Designing a minibinder against a TetR-family regulator

The target is a bacterial transcriptional regulator of the TetR family, whose members typically control genes by binding DNA.

Target sequence: MTSSRIPPCGRPAHRGSKLTAENILSGAGKLLQEQGKVPSIRVLAAQLQVDPMAIYYYFRNKQALLEALATALVDDIYQPSAQAPVQQELQRLAESYLHLLYIYSDLLDILLSLDSDGPSGCFRQRYLRIIAPCGLNESRQTAILHLLADALHGHTVAIRRTDYTFEQSRALFQPVLALITELIERPGASLS

The starting design is a 63-residue minibinder with two helices: MFSSDFSDELLLRLLAYSYIYYMAILERGERRGSDSRRVRRAREQVDFAERIFREIIERRARQ

Predicted structure:
Amino acid sequence: MTSSRIPPCGRPAHRGSKLTAENILSGAGKLLQEQGKVPSIRVLAAQLQVDPMAIYYYFRNKQALLEALATALVDDIYQPSAQAPVQQELQRLAESYLHLLYIYSDLLDILLSLDSDGPSGCFRQRYLRIIAPCGLNESRQTAILHLLADALHGHTVAIRRTDYTFEQSRALFQPVLALITELIERPGASLS
Amino acid sequence: MFSSDFSDELLLRLLAYSYIYYMAILERGERRGSDSRRVRRAREQVDFAERIFREIIERRARQ
Repeated sequence: MTSSRIPPCGRPAHRGSKLTAENILSGAGKLLQEQGKVPSIRVLAAQLQVDPMAIYYYFRNKQALLEALATALVDDIYQPSAQAPVQQELQRLAESYLHLLYIYSDLLDILLSLDSDGPSGCFRQRYLRIIAPCGLNESRQTAILHLLADALHGHTVAIRRTDYTFEQSRALFQPVLALITELIERPGASLS
Repeated sequence: MFSSDFSDELLLRLLAYSYIYYMAILERGERRGSDSRRVRRAREQVDFAERIFREIIERRARQ
């Protein structure tokens, strides 16, 4: 286990006798995918067959639940490895994020509804790990991150007005991703 | 019509994606009467993109 920031409350002794933050988020994510929105705390509690106060033990309000849910969903995108070139690693990261936004169609709207810098820090940290060997200064790393994120989000907004499959969506983004990768991998003439 | 330079077309596409994204943020903020930092930044980005689009259109008209 690489992290234990949100350990389970404990193992259920009986079916439905214990609830964990992880179980609540899993249920909310399923409803988000199936229904396109996260329901009220009371409706979620009914679906999980628990008292609403049991959910309030973990999440103060719906805003806190949505922040935790978005963080957990984004945490499931591609994990960088040392097994492939930067181009392939960046492609896997970007495409896993596009896929996440495609299957959870309302997730981008949830991210826009949050008041904080939000749960997208996971994407940023993985991006930084992938490009670390490329020798870019922090200002350039940040500028390219913003360009990539804006492009991924804008593409998502544009595609949801269509009936394209994910494969078609991914293919349409590929030339943009190739350009951004060139900005990262350029030999050091403009970097040095 | 854009230049046949592959780089120019992709740069314009990147600007368009940014515009689309920040327009979505701006429209949501305006519906709710919000003047958050995110909404203010979105307004700036939309204004910038619109200026660039207009400059491109005007340059092509002046050929």

The site is almost entirely helical and draws on three stretches of the target: Asp109 to Leu114, His146 to Ala158, and Leu172 to Glu182. The binder lays its first helix across them, while Arg38 on its second helix hydrogen-bonds to the backbone of target Leu112 and Leu114.

All structures and outcomes here are computed rather than measured, so each change in binding reflects how a model judges that variant's interface. Every variant is built on the best design so far, the baseline, and compared with it. Substitutions are always in the binder.

1. For the Phe53→Met variant, the predicted affinity declines. Phe53 sits on the second helix and has no steady contact with the target, yet with methionine there the model cannot place the binder reliably. The contacts do not explain this, though the aromatic ring may help hold the binder's own helices together. The starting design remains the baseline.

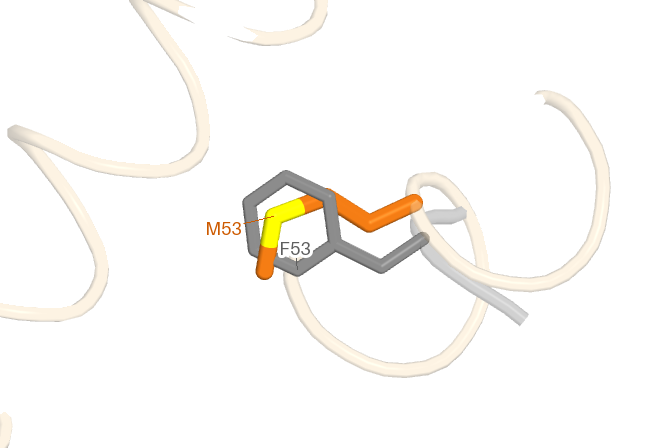
Phe53→Met, with the variant laid onto the earlier design's pose and no target residue near enough to draw; close-ups show the old side chain in gray, the new one in orange and target residues in blue. In every panel, a dashed line is a polar contact in that particular model; only those that persist from model to model count as bonds in the text.

2. The Phe6→Gln variant's modelled grip on the target is tighter than before. Neither side chain, early in the first helix, touches the target consistently, but binder Phe2 now packs against target Ala178 and Glu182. The benefit seems indirect, perhaps because this end of the helix settles differently without the bulky ring. This variant becomes the baseline.

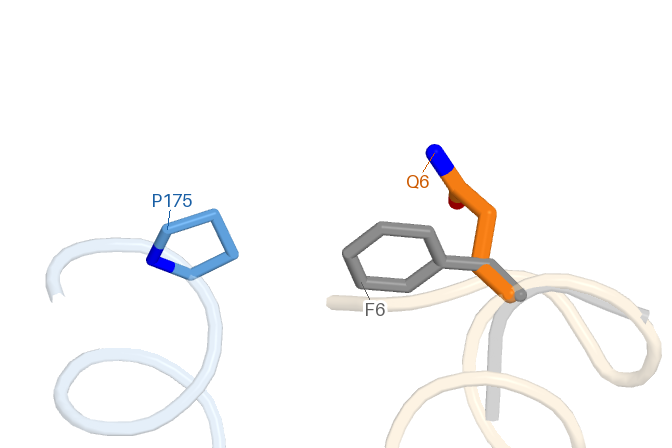
Phe6→Gln, shown with target Pro175.

3. Next come Leu14→Phe, Ala24→Gly and Arg28→Lys, all on the first helix. Predicted affinity worsens sharply, and no convincing complex emerges. In the baseline, Leu14 rests on target Val176, Ala24 on target Val157, and Arg28 on target Leu112 and Ser113. Phenylalanine could crowd its site, glycine removes a methyl group and tends to destabilize helices, and lysine lacks arginine's broad, flat tip. Any of these could be responsible, and none is kept.

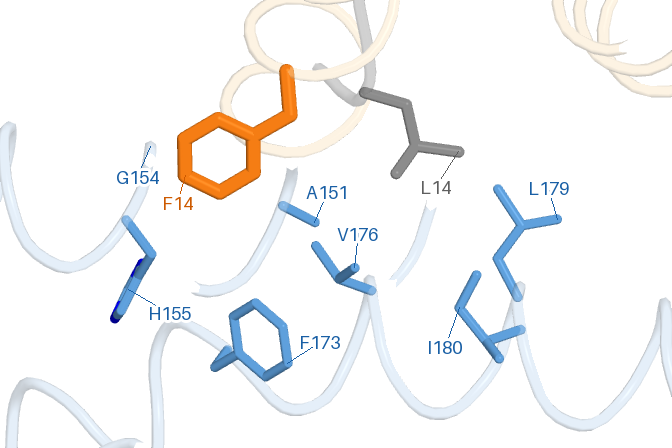
Leu14→Phe, with surrounding target residues including Phe173, Val176, Leu179 and Ile180.

4. For the variant combining Ala24→Val and Ile25→Val, the computed affinity improves. Both positions keep their partners, target Val157 and Leu112 respectively, but the first side chain grows while the second shrinks, which may suit this nonpolar surface better. Binder Arg41 also gains a hydrogen bond to target His146, while Arg28 loses its packing on target Ser113 and Arg38 its packing on target Leu112. The two substitutions cannot be credited separately, and both enter the baseline.

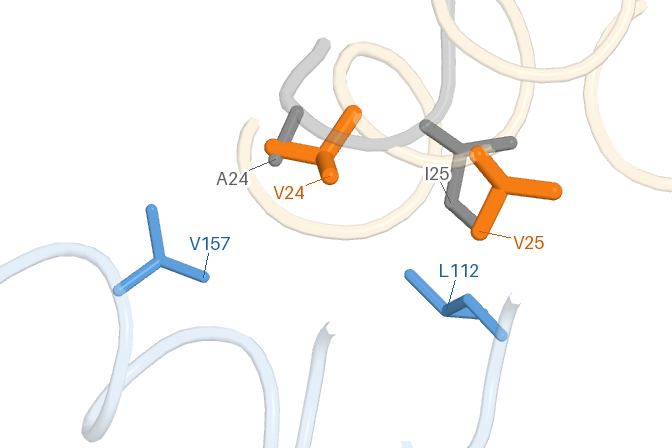
Ala24→Val and Ile25→Val, shown with target Leu112 and Val157.

5. The Tyr21→Ser variant's predicted grip is far looser than before. The tyrosine, midway along the first helix, lies against target Leu112, Asp150 and His153, bridging two of the target's helices. With serine, the model no longer settles on a bound position. Since this is the only substitution, the likely reason is the loss of the ring, whose reach and surface a small side chain cannot replace. Tyr21 stays.

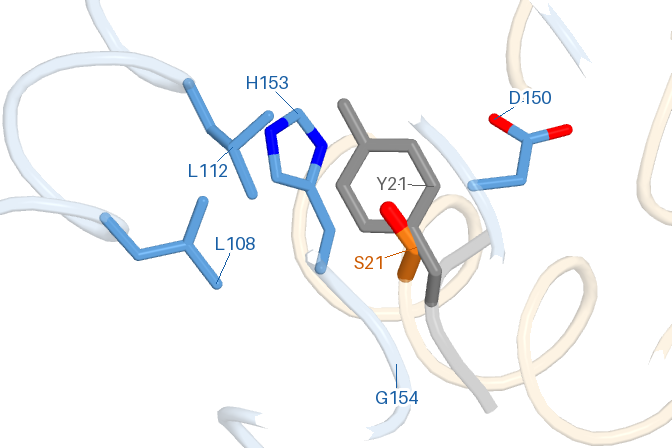
Tyr21→Ser, shown with target Leu108, Leu112, Asp150, His153 and Gly154.

6. This variant carries Arg13→Leu, Tyr22→Ala and Val24→Leu. Expected affinity falls steeply, and the binder's placement becomes uncertain. Arg13 had donated a hydrogen bond to the backbone of target Leu172 and packed on target Val176, while Tyr22 had both packed against and hydrogen-bonded to target Asp150. Neither new side chain can make such a bond, and leucine at position 24 also adds bulk against target Val157. The lost polar contacts are a plausible cause, but an untested one. The baseline is unchanged.

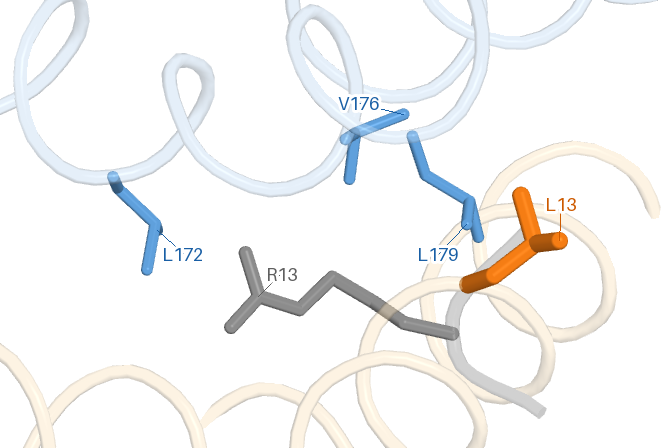
Arg13→Leu, shown with target Leu172, Val176 and Leu179.

7. For the Val25→Glu variant, the modelled affinity declines severely. Val25 packs on target Leu112, and with glutamate in its place there is no dependable model of the complex. A carboxylate is costly to strip of water, and a leucine offers it nothing in return, so the charge is probably unwelcome here. Valine is retained.

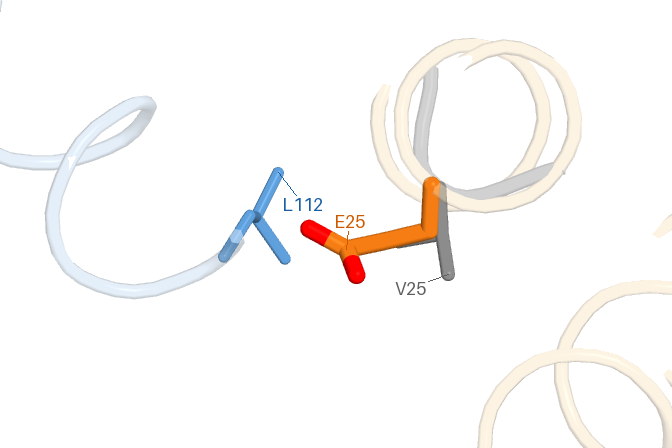
Val25→Glu beside target Leu112, with the variant laid onto the earlier design's pose.

8. With Met1→Arg, Leu10→Val and Tyr21→Gln together, the computed grip is much looser than before, and the binder finds no well-defined seat. Met1, in the terminal loop, only grazes target Glu182, whereas Leu10 packs on target Pro175 and Leu179, which a shorter valine might struggle to reach. Glutamine removes the ring that spans target Leu112, Asp150 and His153. The serine result makes position 21 the leading suspect, without clearing the other two. All three are dropped.

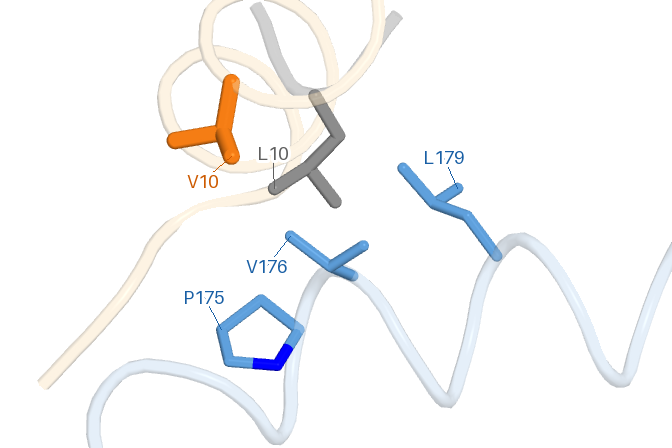
Leu10→Val, shown with target Pro175, Val176 and Leu179.

9. Here the substitutions are Leu10→Lys and Arg13→Gln. Predicted affinity improves. Lys10 still packs on target Pro175 and Leu179, presumably through its hydrocarbon stem, and Gln13 preserves both the hydrogen bond to the backbone of target Leu172 and the packing on target Val176. That bond evidently needs no positive charge. Elsewhere, binder Leu14 picks up target Leu179 and Arg38 regains target Leu112, while Phe2 slips off target Ala178 and Val25 loses its steady contact with target Leu112. These trades do not clearly account for the gain, but the pair joins the baseline.

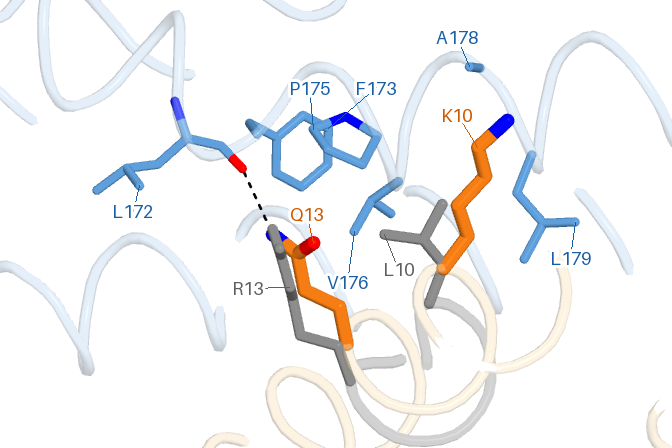
Leu10→Lys and Arg13→Gln, with target residues including Leu172, Pro175, Val176 and Leu179.

10. For the variant with Asp5→Ser, Arg32→Glu and Glu50→Leu, the expected affinity rises. Positions 5 and 32 lie toward opposite ends of the first helix, and position 50 is on the second. None has a lasting contact with the target before or after, so the contacts offer no explanation. A change in the binder's own packing or charge distribution is possible. All three are carried forward.

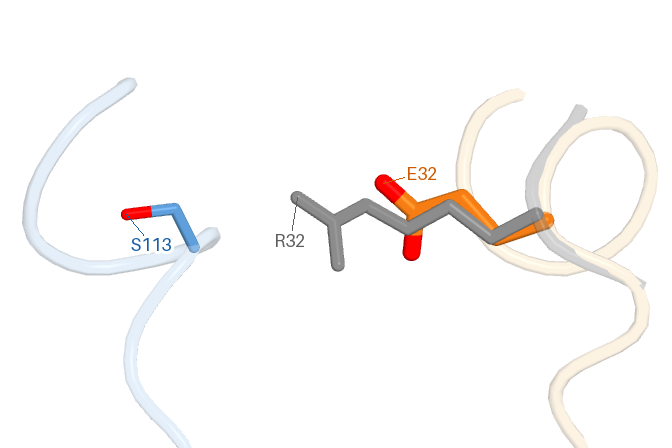
Arg32→Glu, shown with target Ser113.

11. The Ser18→Leu and Ala49→Val variant has a tighter modelled grip than the baseline. Ser18, on the first helix, only brushes target Leu147, Asp150 and Ala151, whereas leucine packs against all three. Its neighbor one turn away, binder Leu14, gains target Leu147 and loses target Ile180. Position 49, on the second helix, stays clear of the target. Filling an underused, partly nonpolar space at position 18 is the natural reading, although Val49 could contribute through the fold. Both go into the baseline.

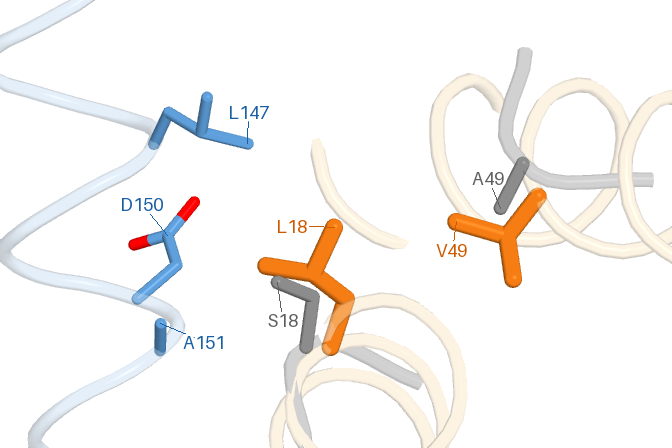
Ser18→Leu and Ala49→Val, shown with target Leu147, Asp150 and Ala151.

12. The next substitution is Leu26→Ile. Predicted affinity is roughly maintained. This first-helix position makes no steady target contact with either residue, and the two have the same size and similar chemistry. Binder Leu11 acquires a contact with target Leu191, to no evident benefit. The baseline keeps Leu26.

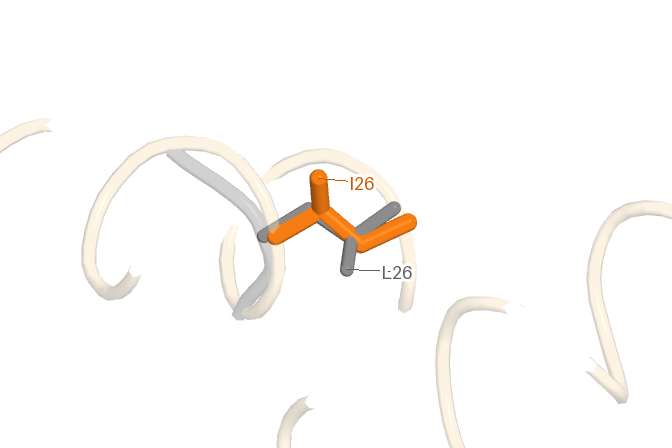
Leu26→Ile, with no target residue close enough to be drawn.

13. For the variant pairing Ile20→Lys with Phe53→Met, the computed affinity drops heavily, and the model cannot dock the binder with any certainty. Ile20 packs on target Val157, so lysine brings a charge to a hydrophobic contact. However, Phe53→Met, away from the interface, was already unfavorable by itself in the starting design, so the lysine's share of the damage is unknown. Neither is adopted.

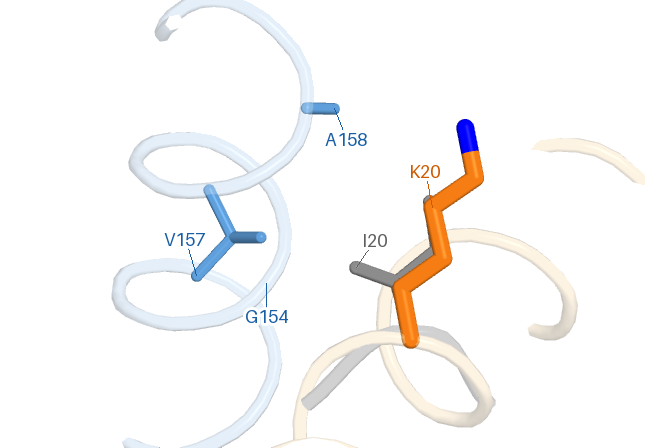
Ile20→Lys near target Gly154, Val157 and Ala158, with the variant laid onto the earlier design's pose.

14. With Gln45→Glu and Ile56→Thr, the predicted grip is essentially no tighter or looser than before. Both positions are on the second helix, without regular target contacts in either form. That may be why an added charge and a smaller, more polar side chain are tolerated. The baseline stands.

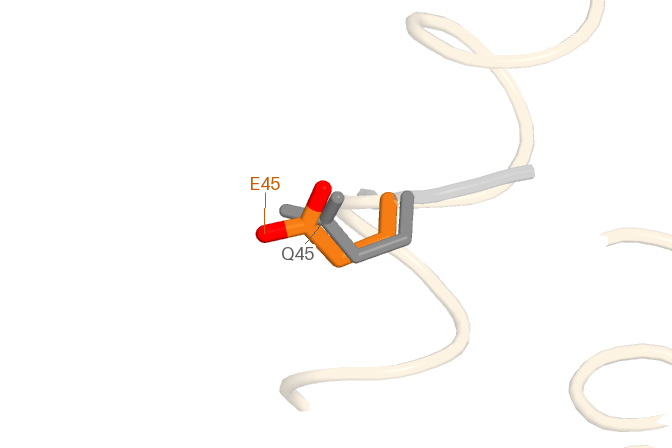
Gln45→Glu, with no target residue within drawing distance.

15. This variant introduces Ser3→Asp and Phe48→Tyr. Modelled affinity stays about level. Position 3, at the start of the first helix, and position 48, on the second, remain out of steady contact with the target. Binder Leu11 and Leu14 both now reach target Leu191, and once again contact with that residue brings no clear advantage. The substitutions are set aside.

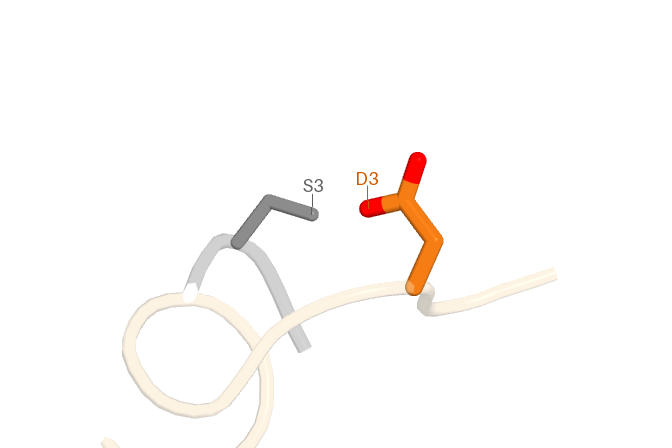
Ser3→Asp, with the old binder laid onto the new pose and no target residue near enough to show.

16. For the variant with Val24→Met, Val25→Phe and Arg41→Gly, the predicted affinity declines markedly. Met24 keeps target Val157 and extends to target Leu112, and Phe25 packs on that same leucine, which Val25 had only skimmed. Meanwhile, Gly41 gives up the arginine's packing on target His146 and its salt bridge to target Asp150, and binder Arg38 loses its packing on target Leu112. The missing salt bridge, a more flexible second helix or crowding around the target leucine could each be at fault. The added hydrophobic contact does not compensate, and the baseline is retained.

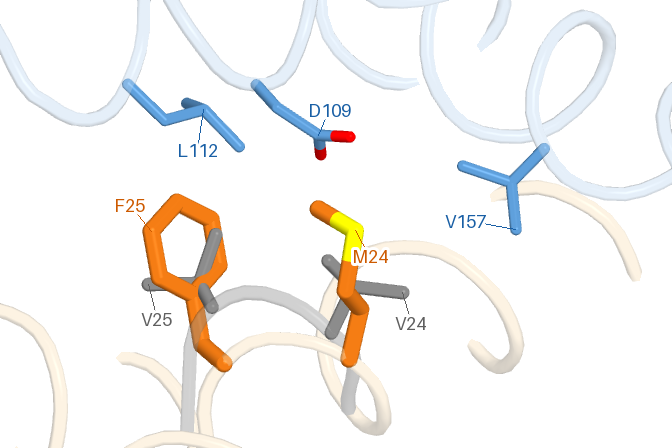
Val24→Met and Val25→Phe, shown with target Asp109, Leu112 and Val157.

17. The Glu44→Ala and Glu58→Ala variant's expected grip is much the same as before. Neither second-helix position engages the target steadily as glutamate or as alanine, which fits the indifference to losing two charges. Binder Arg38 gains hydrogen bonds to the backbone of target Leu111 and Leu114, without an appreciable change in outcome. These substitutions are not kept.

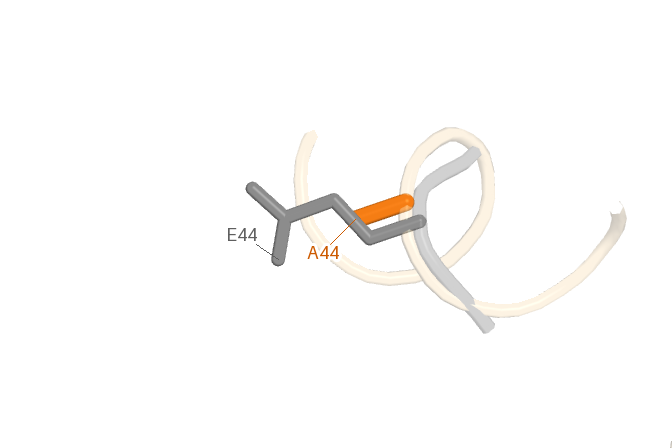
Glu44→Ala, with no target residue close enough to appear.

The best design overall is therefore variant 11, which carries Asp5→Ser, Phe6→Gln, Leu10→Lys, Arg13→Gln, Ser18→Leu, Ala24→Val, Ile25→Val, Arg32→Glu, Ala49→Val and Glu50→Leu. It is predicted to bind far better than the starting design, and its interface is modelled with confidence.

Final sequence: MFSSSQSDEKLLQLLAYLYIYYMVVLERGEREGSDSRRVRRAREQVDFVLRIFREIIERRARQ

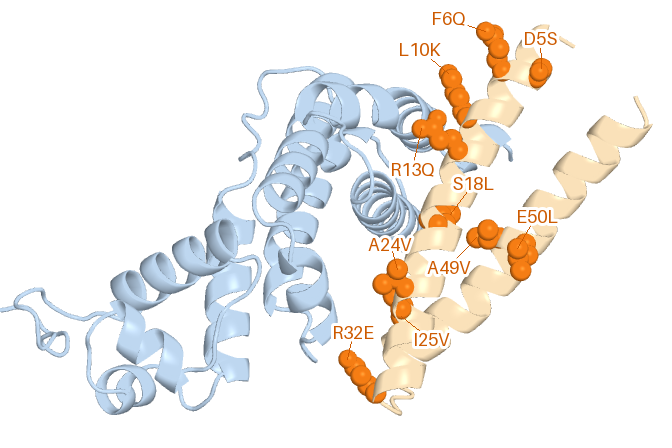
The whole final complex, with the target in pale blue, the binder in pale orange and the side chains that differ from the start as orange spheres.

For this target, the predictions favor a helix with a central cluster of tyrosines. Tyr21, spanning target Leu112, Asp150 and His153, has the most direct support. Tyr17 lies across the target surface from Ala151 to Ala158, reaches Phe173 and Val176, and hydrogen-bonds to His155, although it was never varied. Tyr22 hydrogen-bonds to target Asp150.

Around them, the favored design has medium-sized aliphatic side chains: Leu11, Leu14 and Leu18 on the patch formed by target Leu147, Ala151, Val176 and Leu179, and Ile20 and Val24 on target Val157. Position 10 accepts leucine or lysine against target Pro175 and Leu179, and position 13 appears to suit a hydrogen-bond donor for the backbone of target Leu172. Arginines complete the interface, with Arg28 paired to target Asp109, Arg41 to target Asp150, and Arg38 bonded to the backbone of target Leu112.

The predictions most clearly argue against serine at position 21, glutamate at 25 and methionine at 53, even though the last lies off the interface. Phenylalanine at 14, lysine at 20, alanine at 22, glycine at 41, and glycine, leucine or methionine at 24 deserve caution, but each appeared only alongside other substitutions.